# Reading a Nanobody Interface on an Acyl Carrier Protein, Swap by Swap

Target, an acyl carrier protein from an Alphaproteobacteria bacterium: MSDIKDRVKDILAEECAVDRAALTNEARLDDVGISSVDMVQVIFAIEEEFGISIGDGDIGLEIETVGEVTDAVAKVIADAKAGA

Binder, the starting nanobody: QVQLQESGGGLVQAGGSLRLSCAKSGRPFSIAAMGWFRQAPGKEREFVAAIGKDGDSTNYADSVKGRFTILRDKGMNTAYLQMNSLEPEDTAVYYCAALDGDDPGGAFYLFWGQGTQVTVSS

Co-folded model of the target and the binder:
Amino acid sequence: MSDIKDRVKDILAEECAVDRAALTNEARLDDVGISSVDMVQVIFAIEEEFGISIGDGDIGLEIETVGEVTDAVAKVIADAKAGA
Amino acid sequence: QVQLQESGGGLVQAGGSLRLSCAKSGRPFSIAAMGWFRQAPGKEREFVAAIGKDGDSTNYADSVKGRFTILRDKGMNTAYLQMNSLEPEDTAVYYCAALDGDDPGGAFYLFWGQGTQVTVSS
Repeated sequence: MSDIKDRVKDILAEECAVDRAALTNEARLDDVGISSVDMVQVIFAIEEEFGISIGDGDIGLEIETVGEVTDAVAKVIADAKAGA
Repeated sequence: QVQLQESGGGLVQAGGSLRLSCAKSGRPFSIAAMGWFRQAPGKEREFVAAIGKDGDSTNYADSVKGRFTILRDKGMNTAYLQMNSLEPEDTAVYYCAALDGDDPGGAFYLFWGQGTQVTVSS
């Protein structure tokens, strides 16, 4: 089974046209060329893929790295399962 | 409650132009990006265009590049989508979206408008 975090990295690479290998957890979004403009597409794709609404989750506001994106998404998905 | 309100939709002939507007209502907040999506009957909602908070960074779906231009006003609370050379395949409900937040660490929540219909007749 694919890890949720790996799938989120796949979405980032696909939607932003960046090298998947560059998306280490420590990589900064702006360093790999992912902007807030790109995040419009990314967040939409994530919500469609996982059937969630990120705005319903309690995520931190300190999203600067790829790992922080993947952690936030995994938390929202886990919270949605717990509430089901 | 914060809402996004689209306007400017309507019926236009193929080859024509239309400009959509999206305005944020309610209290001011920092908008990291605004964008447009569309959904044609029987199809999934798809990305059209997005613009960053400074108005310099833009992204477009391949299907609209060269025909559509996204713009953002100086107040950072209104986005426009200029649609030129419209074709029947552009017929869809167009939805405005916004990411709330400031750099760094902003912009993880998408807010959506209710949509405006664009119909392109042949």

Numbering runs straight along each chain, so the nanobody numbers do not follow an antibody scheme.

The site on the target has two parts. One is a helix, where Ser36, Val37, Met39, Val40, Gln41, Ile43 and Phe44 face the binder. The other is the loop after it, including Ile54, Gly55, Ile59 and Gly60. The surface is largely nonpolar, but acidic residues surround it: Asp38, Glu47, Glu48, Asp56, Glu62 and Glu64.

The starting binder meets this site mostly through CDR3, where Leu99, Phe108, Tyr109 and Leu110 cover the nonpolar patch. Ala32 and Ala33 in CDR1 sit by Ser36, Asn59 in CDR2 hydrogen-bonds to Gln41, and framework residues such as Phe37 and Arg45 lie along Phe44.

Structures and binding outcomes here are all computed predictions; nothing has been measured in a laboratory. Each round makes its swaps in the best design so far, which we call the reference.

## Round 1: S57R and L110F

Q: In CDR2, the binder's Ser57 only just reaches the target's Val37. In CDR3, its Leu110 sits against Val40, Ile43 and Phe44. Evaluate S57R with L110F: better binder, worse binder, or equivalent?

A: Better binder, by prediction, and the pair becomes the reference. In the model, Arg57 hydrogen-bonds to the target's Ser35, lies along Ser35 and Val37, and forms a salt bridge with Asp38. Phe110 keeps Val40 and Ile43, adds Gly55, and pairs backbone to backbone with Gly57. The whole pose shifts too, so the gain cannot be assigned to one swap. Placing a positive charge near Asp38 is a plausible contributor.

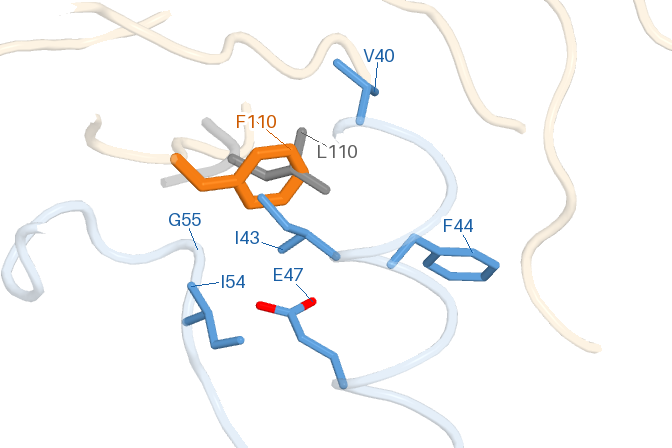
Close-up of L110F with the target's Val40, Ile43, Phe44, Glu47, Ile54 and Gly55; the old side chain is gray, the new one orange and the target's residues blue. Here and below, any dashes link polar atoms that lie close in one sampled model; some don't hold up in repeat predictions, and the text doesn't count them.

## Round 2: F110D and F111D

Q: The binder's Phe110 now fills the space by the target's Val40, Ile43 and Gly55, with its backbone paired to Gly57. Its neighbor Phe111 rests on Gly57. True or false: compared with the reference, F110D with F111D changes binding to the target very little.

A: False; predicted binding deteriorates sharply, and the reference is kept. The model no longer gives a placement we can trust, so there are no new contacts to read. A likely reason is that two negative charges replace two aromatic rings on a nonpolar patch with acidic surroundings.

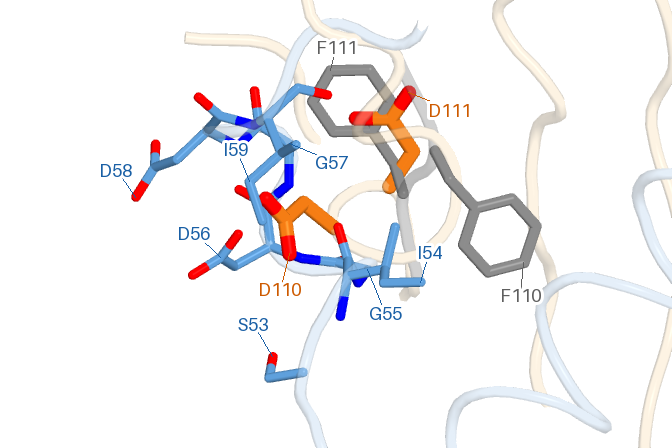
Close-up of F110D and F111D, with the variant laid onto the earlier design's pose, near the target's Ser53, Ile54, Gly55, Asp56, Gly57, Asp58 and Ile59.

## Round 3: G52F and R57S

Q: The binder's Gly52 in CDR2 has only a glancing approach to the target's Val37. Arg57 holds Ser35, Val37 and Asp38, and the second swap returns it to the original serine. If we swap in the G52F, R57S variant, does the binder hold onto the target any differently?

A: Yes, it is predicted to lose most of its hold, and the reference does not change. No reliable pose comes back, so the contacts cannot say which swap does the harm. Serine does lack the positive charge that arginine offers Asp38, which may be part of the story.

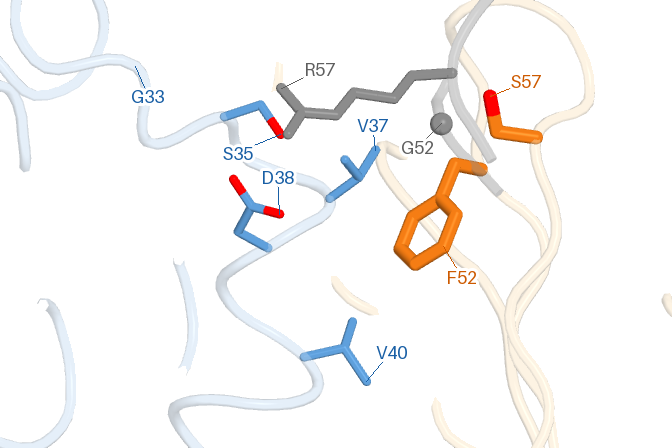
Close-up of R57S and G52F near the target's Gly33, Ser35, Val37, Asp38 and Val40.

## Round 4: A32I, F108W and F110M

Q: The backbone of the binder's Ala32 hydrogen-bonds to the target's Ser36. Phe108 pairs its backbone with Leu61 and sits on Ile63, while Phe110 covers Val40, Ile43 and Gly55 and pairs with Gly57. Evaluate A32I, F108W and F110M together: better binder, worse binder, or equivalent?

A: Worse binder, the model predicts, so the reference stands. Ile32 keeps the Ser36 bond and adds side-chain contact there. Trp108 keeps its old partners and reaches Ser36 and Met39. Met110, however, trades Gly55 for Phe44 and loses the backbone link to Gly57. Elsewhere, Arg57 lets go of Asp38, Tyr109 leaves Ile59 and Phe111 leaves Gly57. The weaker grip on the loop may outweigh the gains on the helix, though three swaps arrive together.

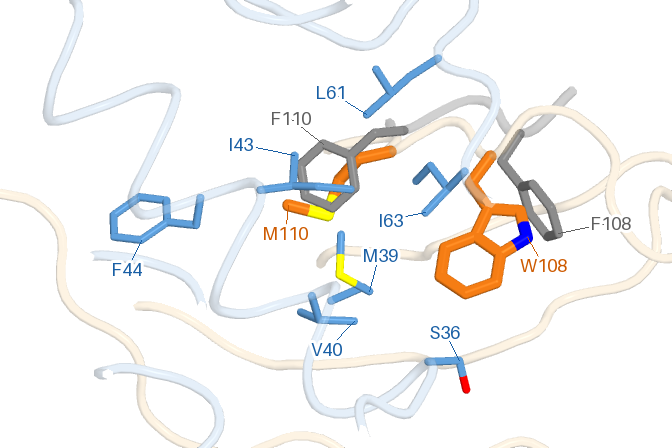
Close-up of F110M and F108W near the target's Ser36, Met39, Val40, Ile43, Phe44, Leu61 and Ile63.

## Round 5: A32I, G101R and A107L

Q: A32I returns, without its earlier companions. The binder's Gly101 in CDR3 has no lasting contact with the target, and Ala107 touches only Gly60. True or false: compared with the reference, A32I, G101R and A107L change binding to the target very little.

A: False; binding is predicted to improve, and this triple becomes the reference. Arg101 forms a salt bridge with the target's Glu64, and Leu107 spreads across Gly60, Leu61 and Glu62. Ile32 again adds contact with Ser36. There are costs: Arg57 loses its salt bridge with Asp38, Ala33 leaves Val37 and Leu99 leaves Ser36. Opposite charges meeting at Glu64 offer a reasonable explanation, but no single swap can claim the gain.

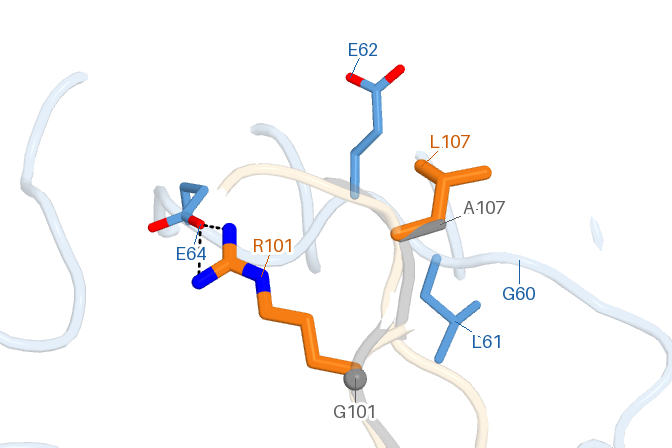
Close-up of A107L and G101R near the target's Gly60, Leu61, Glu62 and Glu64.

## Round 6: G52E and F108W

Q: The binder's Gly52 still only skims the target's Ser36 and Val37. Phe108 pairs its backbone with Leu61 and rests on Ile63. If we swap in the G52E, F108W variant, does the binder hold onto the target any differently?

A: Not really; predicted binding is about the same, and the reference remains. Glu52 hydrogen-bonds to Ser36 and lies against Val37. Trp108 keeps both old contacts and adds a hydrogen bond to Glu64, and Ala50 now meets Val37. Against that, Ile32 loses its backbone bond and its side-chain contact with Ser36. The gains and losses may simply cancel.

## Round 7: A33G and R101S

Q: The binder's Ala33 in CDR1 sits snugly on the target's Ser36, and Arg101 holds Glu64 through a salt bridge. Evaluate A33G with R101S: better binder, worse binder, or equivalent?

A: Worse binder, according to the prediction, and the reference is retained. Gly33 manages only a faint approach to Val40, and Ser101 has no stable contact at all. Serine is neutral, so losing the charge pair with Glu64 probably matters, although the missing methyl group at position 33 could contribute as well.

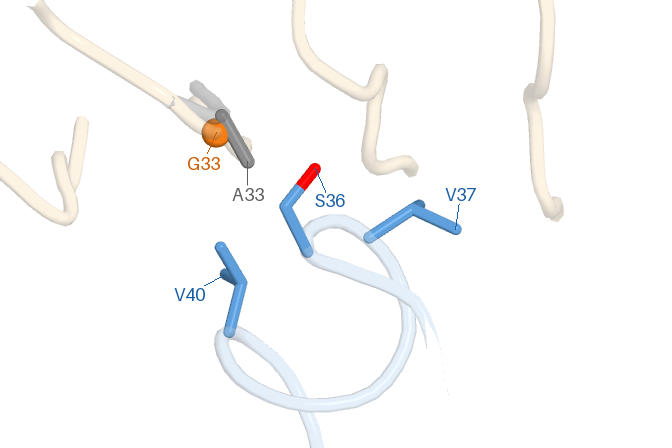
Close-up of A33G near the target's Ser36, Val37 and Val40.

## Round 8: G52S and L99F

Q: Gly52 of the binder grazes the target's Ser36 and Val37. Leu99 in CDR3 lies loosely among Ser36, Met39, Val40, Ile43 and Ile63. True or false: compared with the reference, G52S with L99F changes binding to the target very little.

A: False; binding deteriorates badly in the prediction, and the reference holds. Ser52 does no more than glycine did. Phe99 makes firmer contact with Met39, Ile43 and Ile59, and Ala33 gains Val37. Yet Arg101 loses Glu64, Phe108 loses its backbone link to Leu61 and Phe110 leaves Gly55. The larger ring at position 99 may be crowding its CDR3 neighbors out of place.

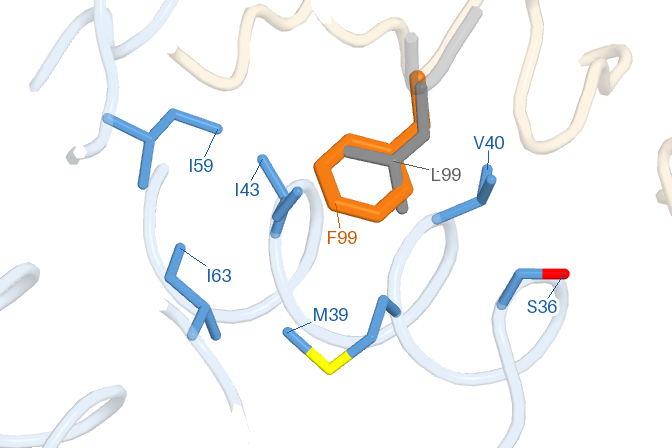
Close-up of L99F near the target's Ser36, Met39, Val40, Ile43, Ile59 and Ile63.

## Round 9: A33L, N59D and F110L

Q: Ala33 of the binder touches the target's Ser36, Asn59 hydrogen-bonds to Gln41, and Phe110 sits by Val40, Ile43 and Gly55 with its backbone on Gly57. If we swap in the A33L, N59D, F110L variant, does the binder hold onto the target any differently?

A: Yes, it loses hold by a large predicted margin, leaving the reference in place. The model finds no dependable pose, so the three swaps cannot be told apart. Leucine is much bulkier than alanine, and the close fit against Ser36 may leave it no room.

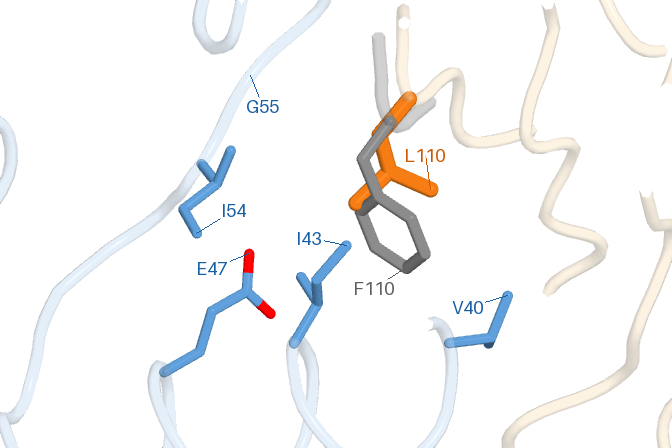
Close-up of F110L near the target's Val40, Ile43, Glu47, Ile54 and Gly55.

## Round 10: I32Y and F110L

Q: Ile32 of the binder bonds to the target's Ser36 through its backbone and touches it with its side chain. Phe110 is as before, and F110L is tried again in different company. Evaluate I32Y with F110L: better binder, worse binder, or equivalent?

A: Worse binder, and by a wide predicted margin; the reference is not replaced. Tyr32 reproduces both contacts with Ser36. Leu110 keeps Ile43 and Gly55 and pairs with Asp56 and Gly57, but leaves Val40. Lys53 and Arg57 pick up Ser36 and Asp38, while Trp112 loses its backbone bond and its packing at Gly55. Leucine's smaller, nonaromatic side chain may fill the pocket less well, but these contacts do not account for so large a drop.

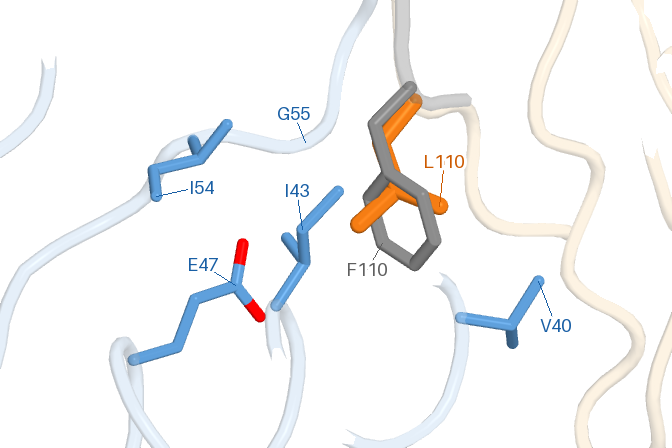
Close-up of F110L near the target's Val40, Ile43, Glu47, Ile54 and Gly55.

## Round 11: F108L and Y109P

Q: The binder's Phe108 has its backbone bond to the target's Leu61 and its contact with Ile63. Tyr109 lies over Ile59 and Gly60. True or false: compared with the reference, F108L with Y109P changes binding to the target very little.

A: False; the prediction shows binding falling steeply, and the reference survives. Leu108 and Pro109 hover near the loop without settling on it. Arg101 also loses Glu64, Leu107 loses Glu62 and Phe110 loses Gly55, with only a new Leu99 contact at Ile43 in return. Two aromatic rings disappear at once, which likely weakens the cover over this loop.

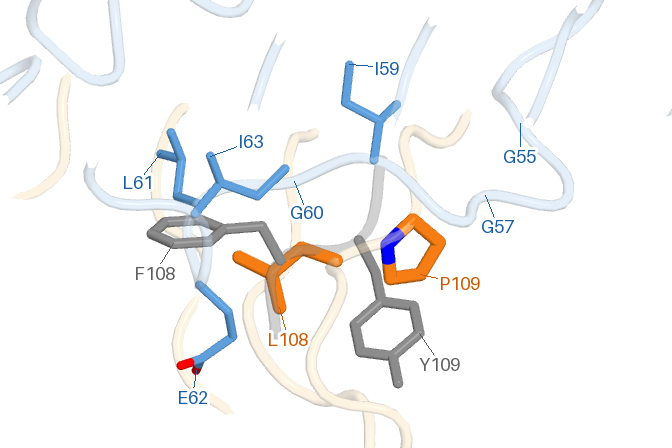
Close-up of F108L and Y109P near the target's Gly55, Gly57, Ile59, Gly60, Leu61, Glu62 and Ile63.

## Round 12: A33I and R101Y

Q: Ala33 of the binder rests on the target's Ser36, and Arg101 is paired with Glu64. If we swap in the A33I, R101Y variant, does the binder hold onto the target any differently?

A: Yes, its predicted hold is far weaker, and the reference carries on. With no trustworthy pose, the contacts cannot divide the blame. Tyrosine has no positive charge to offer Glu64, and isoleucine, like the leucine of Round 9, is bulky for position 33; either could be involved.

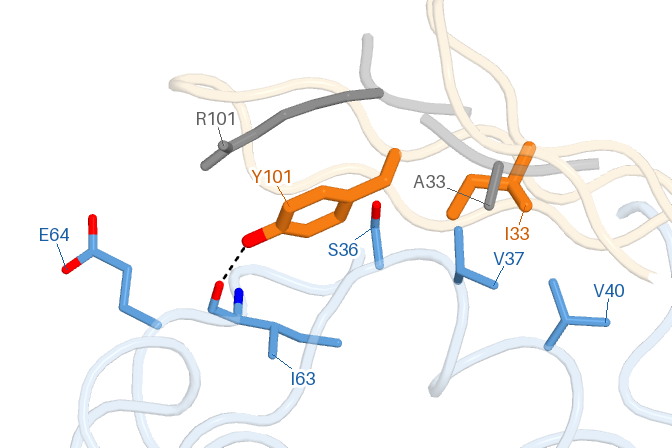
Close-up of A33I and R101Y near the target's Ser36, Val37, Val40, Ile63 and Glu64.

## Round 13: L99N, Y109R and F111N

Q: Leu99 of the binder lies loosely over the target's helix, Tyr109 covers Ile59 and Gly60, and Phe111 sits on Gly57. Evaluate L99N, Y109R and F111N: better binder, worse binder, or equivalent?

A: Worse binder, with a large predicted loss, so the reference persists. Again the model cannot place the variant with confidence. Three nonpolar or aromatic side chains become polar or charged on a mostly nonpolar surface, a probable reason for the collapse, though not one that singles out a position.

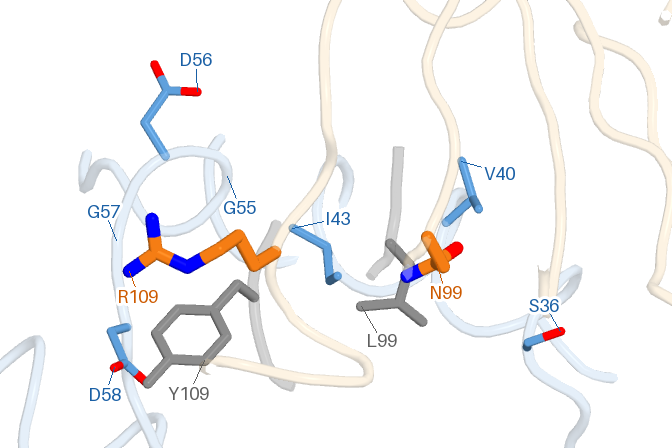
Close-up of Y109R and L99N near the target's Ser36, Val40, Ile43, Gly55, Asp56, Gly57 and Asp58.

## Round 14: F108W and F110M

Q: This pair appeared in Round 4 beside A32I, and Ile32 is now part of the reference. The binder's Phe108 holds the target's Leu61 and Ile63; Phe110 holds Val40, Ile43, Gly55 and Gly57. True or false: compared with the reference, F108W with F110M changes binding to the target very little.

A: False; binding deteriorates in the prediction, and the reference is unchanged. Trp108 keeps its contacts and adds Ser36, while Met110 keeps every contact phenylalanine had. The contact picture therefore does not explain the loss. Trp108 came out level beside Glu52 in Round 6, which casts some suspicion on methionine, a flexible side chain without a ring, but does not prove it.

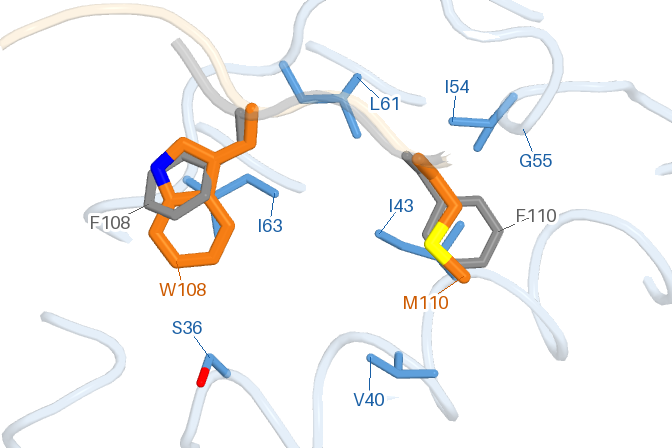
Close-up of F110M and F108W near the target's Ser36, Val40, Ile43, Ile54, Gly55, Leu61 and Ile63.

## Round 15: R57S, F108W and F110M

Q: The same pair comes back with a third swap. The binder's Arg57 now lies along the target's Ser35 and Val37, without its former salt bridge. If we swap in the R57S, F108W, F110M variant, does the binder hold onto the target any differently?

A: Yes, it is predicted to lose hold, and the reference stays put. Ser57 scarcely reaches Val37. Trp108 again adds Ser36, but Met110 now gives up Gly55 and Gly57, Phe111 leaves Gly57 and Trp112 lets go of Gly55. Ala50 and Leu99 gain Val40. The thinner contact with the loop fits the loss, but the pair already scored as worse without R57S, so serine's own share is unclear.

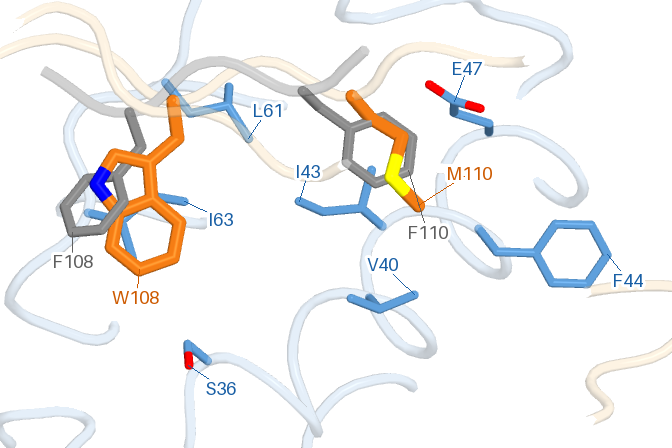
Close-up of F110M and F108W near the target's Ser36, Val40, Ile43, Phe44, Glu47, Leu61 and Ile63.

## Round 16: G52A, R57H and N59A

Q: Three CDR2 positions change. The binder's Gly52 skims the target's Ser36 and Val37, Arg57 lies on Ser35 and Val37, and Asn59 hydrogen-bonds to Gln41. Evaluate G52A, R57H and N59A: better binder, worse binder, or equivalent?

A: Equivalent, as far as the prediction can tell, and the reference is kept. His57 hydrogen-bonds to Ser35 and still touches Val37, and Ala50 gains Val37. Ala59 has only a loose approach to Val37 and Gln41. The new contacts may make up for the lost Gln41 bond, which suggests that bond is not essential in this setting.

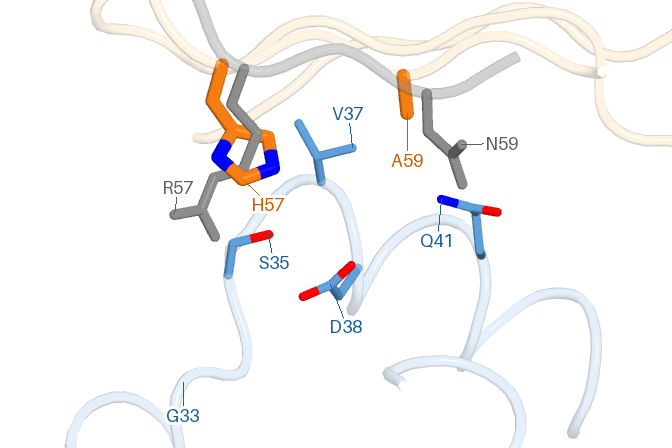
Close-up of R57H and N59A near the target's Gly33, Ser35, Val37, Asp38 and Gln41.

## Round 17: G52E and K53W

Q: G52E returns, this time beside a swap at Lys53, a CDR2 residue of the binder with no lasting contact with the target. True or false: compared with the reference, G52E with K53W changes binding to the target very little.

A: False; predicted binding improves, and the pair enters the reference. The contacts offer little explanation. Glu52 only skims Ser36 and Val37, and Trp53 has no steady partner. Ala50 gains Val37, while Ile32 loses both its backbone bond and its firm contact at Ser36. Since G52E with F108W came out level, K53W might matter, but it is never tried alone.

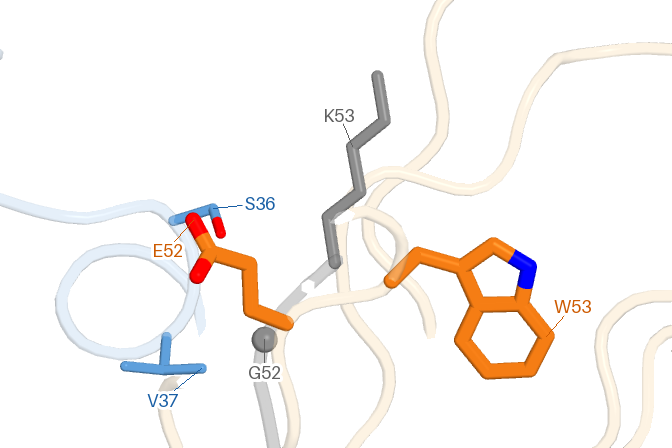
Close-up of G52E and K53W near the target's Ser36 and Val37.

## Round 18: A33D and Y109W

Q: Ala33 of the binder sits on the target's Ser36, and Tyr109 on Ile59 and Gly60. If we swap in the A33D, Y109W variant, does the binder hold onto the target any differently?

A: Yes, it loses hold heavily in the prediction, and the reference is retained. No credible pose emerges. A negative charge at position 33, near a target rich in acidic residues, is a likely problem; whether tryptophan at 109 also hurts cannot be separated out.

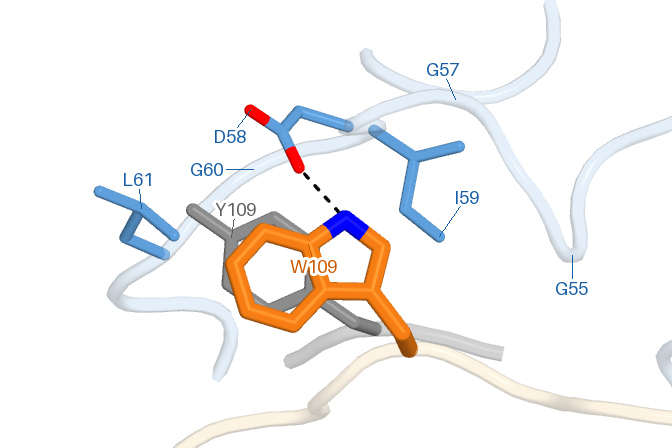
Close-up of Y109W near the target's Gly55, Gly57, Asp58, Ile59, Gly60 and Leu61.

## Round 19: I32T, N59P and F108M

Q: Ile32 of the binder is now only loosely near the target's Ser36. Asn59 hydrogen-bonds to Gln41, and Phe108 holds Leu61 and Ile63. Evaluate I32T, N59P and F108M: better binder, worse binder, or equivalent?

A: Worse binder, the prediction says, so the reference is not displaced. Thr32 regains a backbone bond to Ser36, Met108 keeps both of its contacts, Arg57 recovers its salt bridge with Asp38 and Leu99 gains Val40. Pro59 touches Val37 but gives up the bond to Gln41. On contacts alone this looks no poorer, so the loss is largely unexplained.

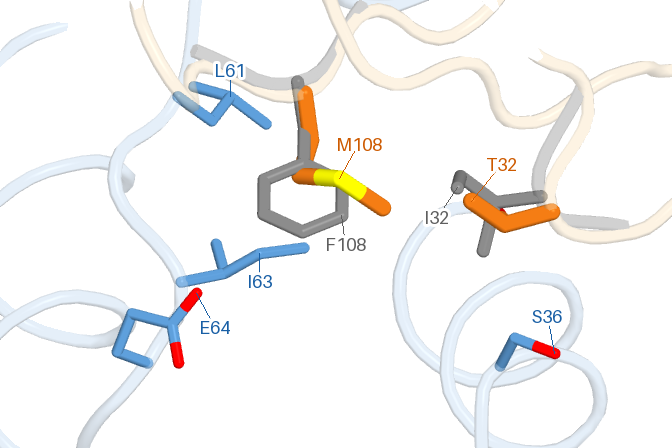
Close-up of F108M and I32T near the target's Ser36, Leu61, Ile63 and Glu64.

## The best design

The best design is the reference set in Round 17. It carries S57R, L110F, A32I, G101R, A107L, G52E and K53W, and is predicted to bind far better than the start.

Final binder: QVQLQESGGGLVQAGGSLRLSCAKSGRPFSIIAMGWFRQAPGKEREFVAAIEWDGDRTNYADSVKGRFTILRDKGMNTAYLQMNSLEPEDTAVYYCAALDRDDPGGLFYFFWGQGTQVTVSS

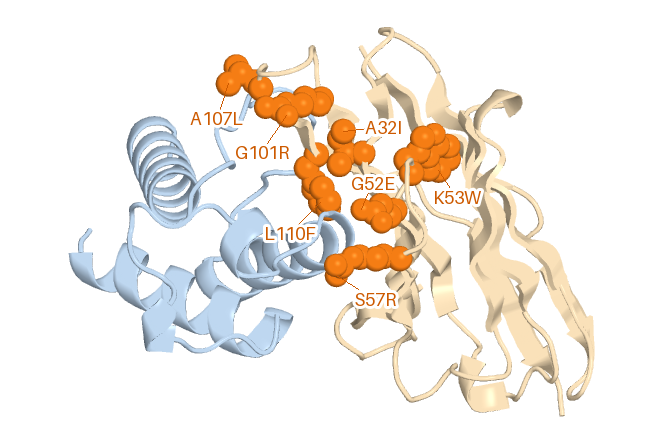
The whole final complex, with the target pale blue, the binder pale orange and the side chains that differ from the start shown as orange spheres.

## What this target wants from a binder

The predictions favor a CDR3 that covers the nonpolar groove between the target's helix and loop. Position 110 is central: phenylalanine sits by Val40, Ile43 and Gly55, and every variant that replaces it with leucine, methionine or aspartate does worse, though always alongside other swaps. Aromatic residues also serve at 108, 109 and 111. Tryptophan at 108 comes out level once, while the variants that change 109 or 111 all fall far behind.

At the edge of the site, the predictions favor positive charge facing the acidic residues. Arg101 opposite Glu64 belongs to a winning set, and both variants that remove it lose ground. Arg57, near Ser35 and Asp38, also arrives with a gain, but histidine is tolerated there in one combination, and the Asp38 salt bridge is absent from the final pose. Leu107 adds nonpolar cover over Gly60 and Leu61.

Position 33 seems to want a small residue: alanine stays, and glycine, leucine, isoleucine and aspartate all appear in losing variants. Position 99 looks best left as leucine, since neither phenylalanine nor asparagine helps the set it joins. Asn59 bonds to Gln41, but alanine can stand in for it in one level variant. Glu52 and Trp53 come with a gain that their contacts do not explain, so they are better treated as an observation than a rule.

What the predictions advise against is negative charge in the middle of the site, bulk at position 33, and the loss of CDR3's aromatic rings. Most swaps were tested in company, so these lessons are leads to test one at a time, and then at the bench.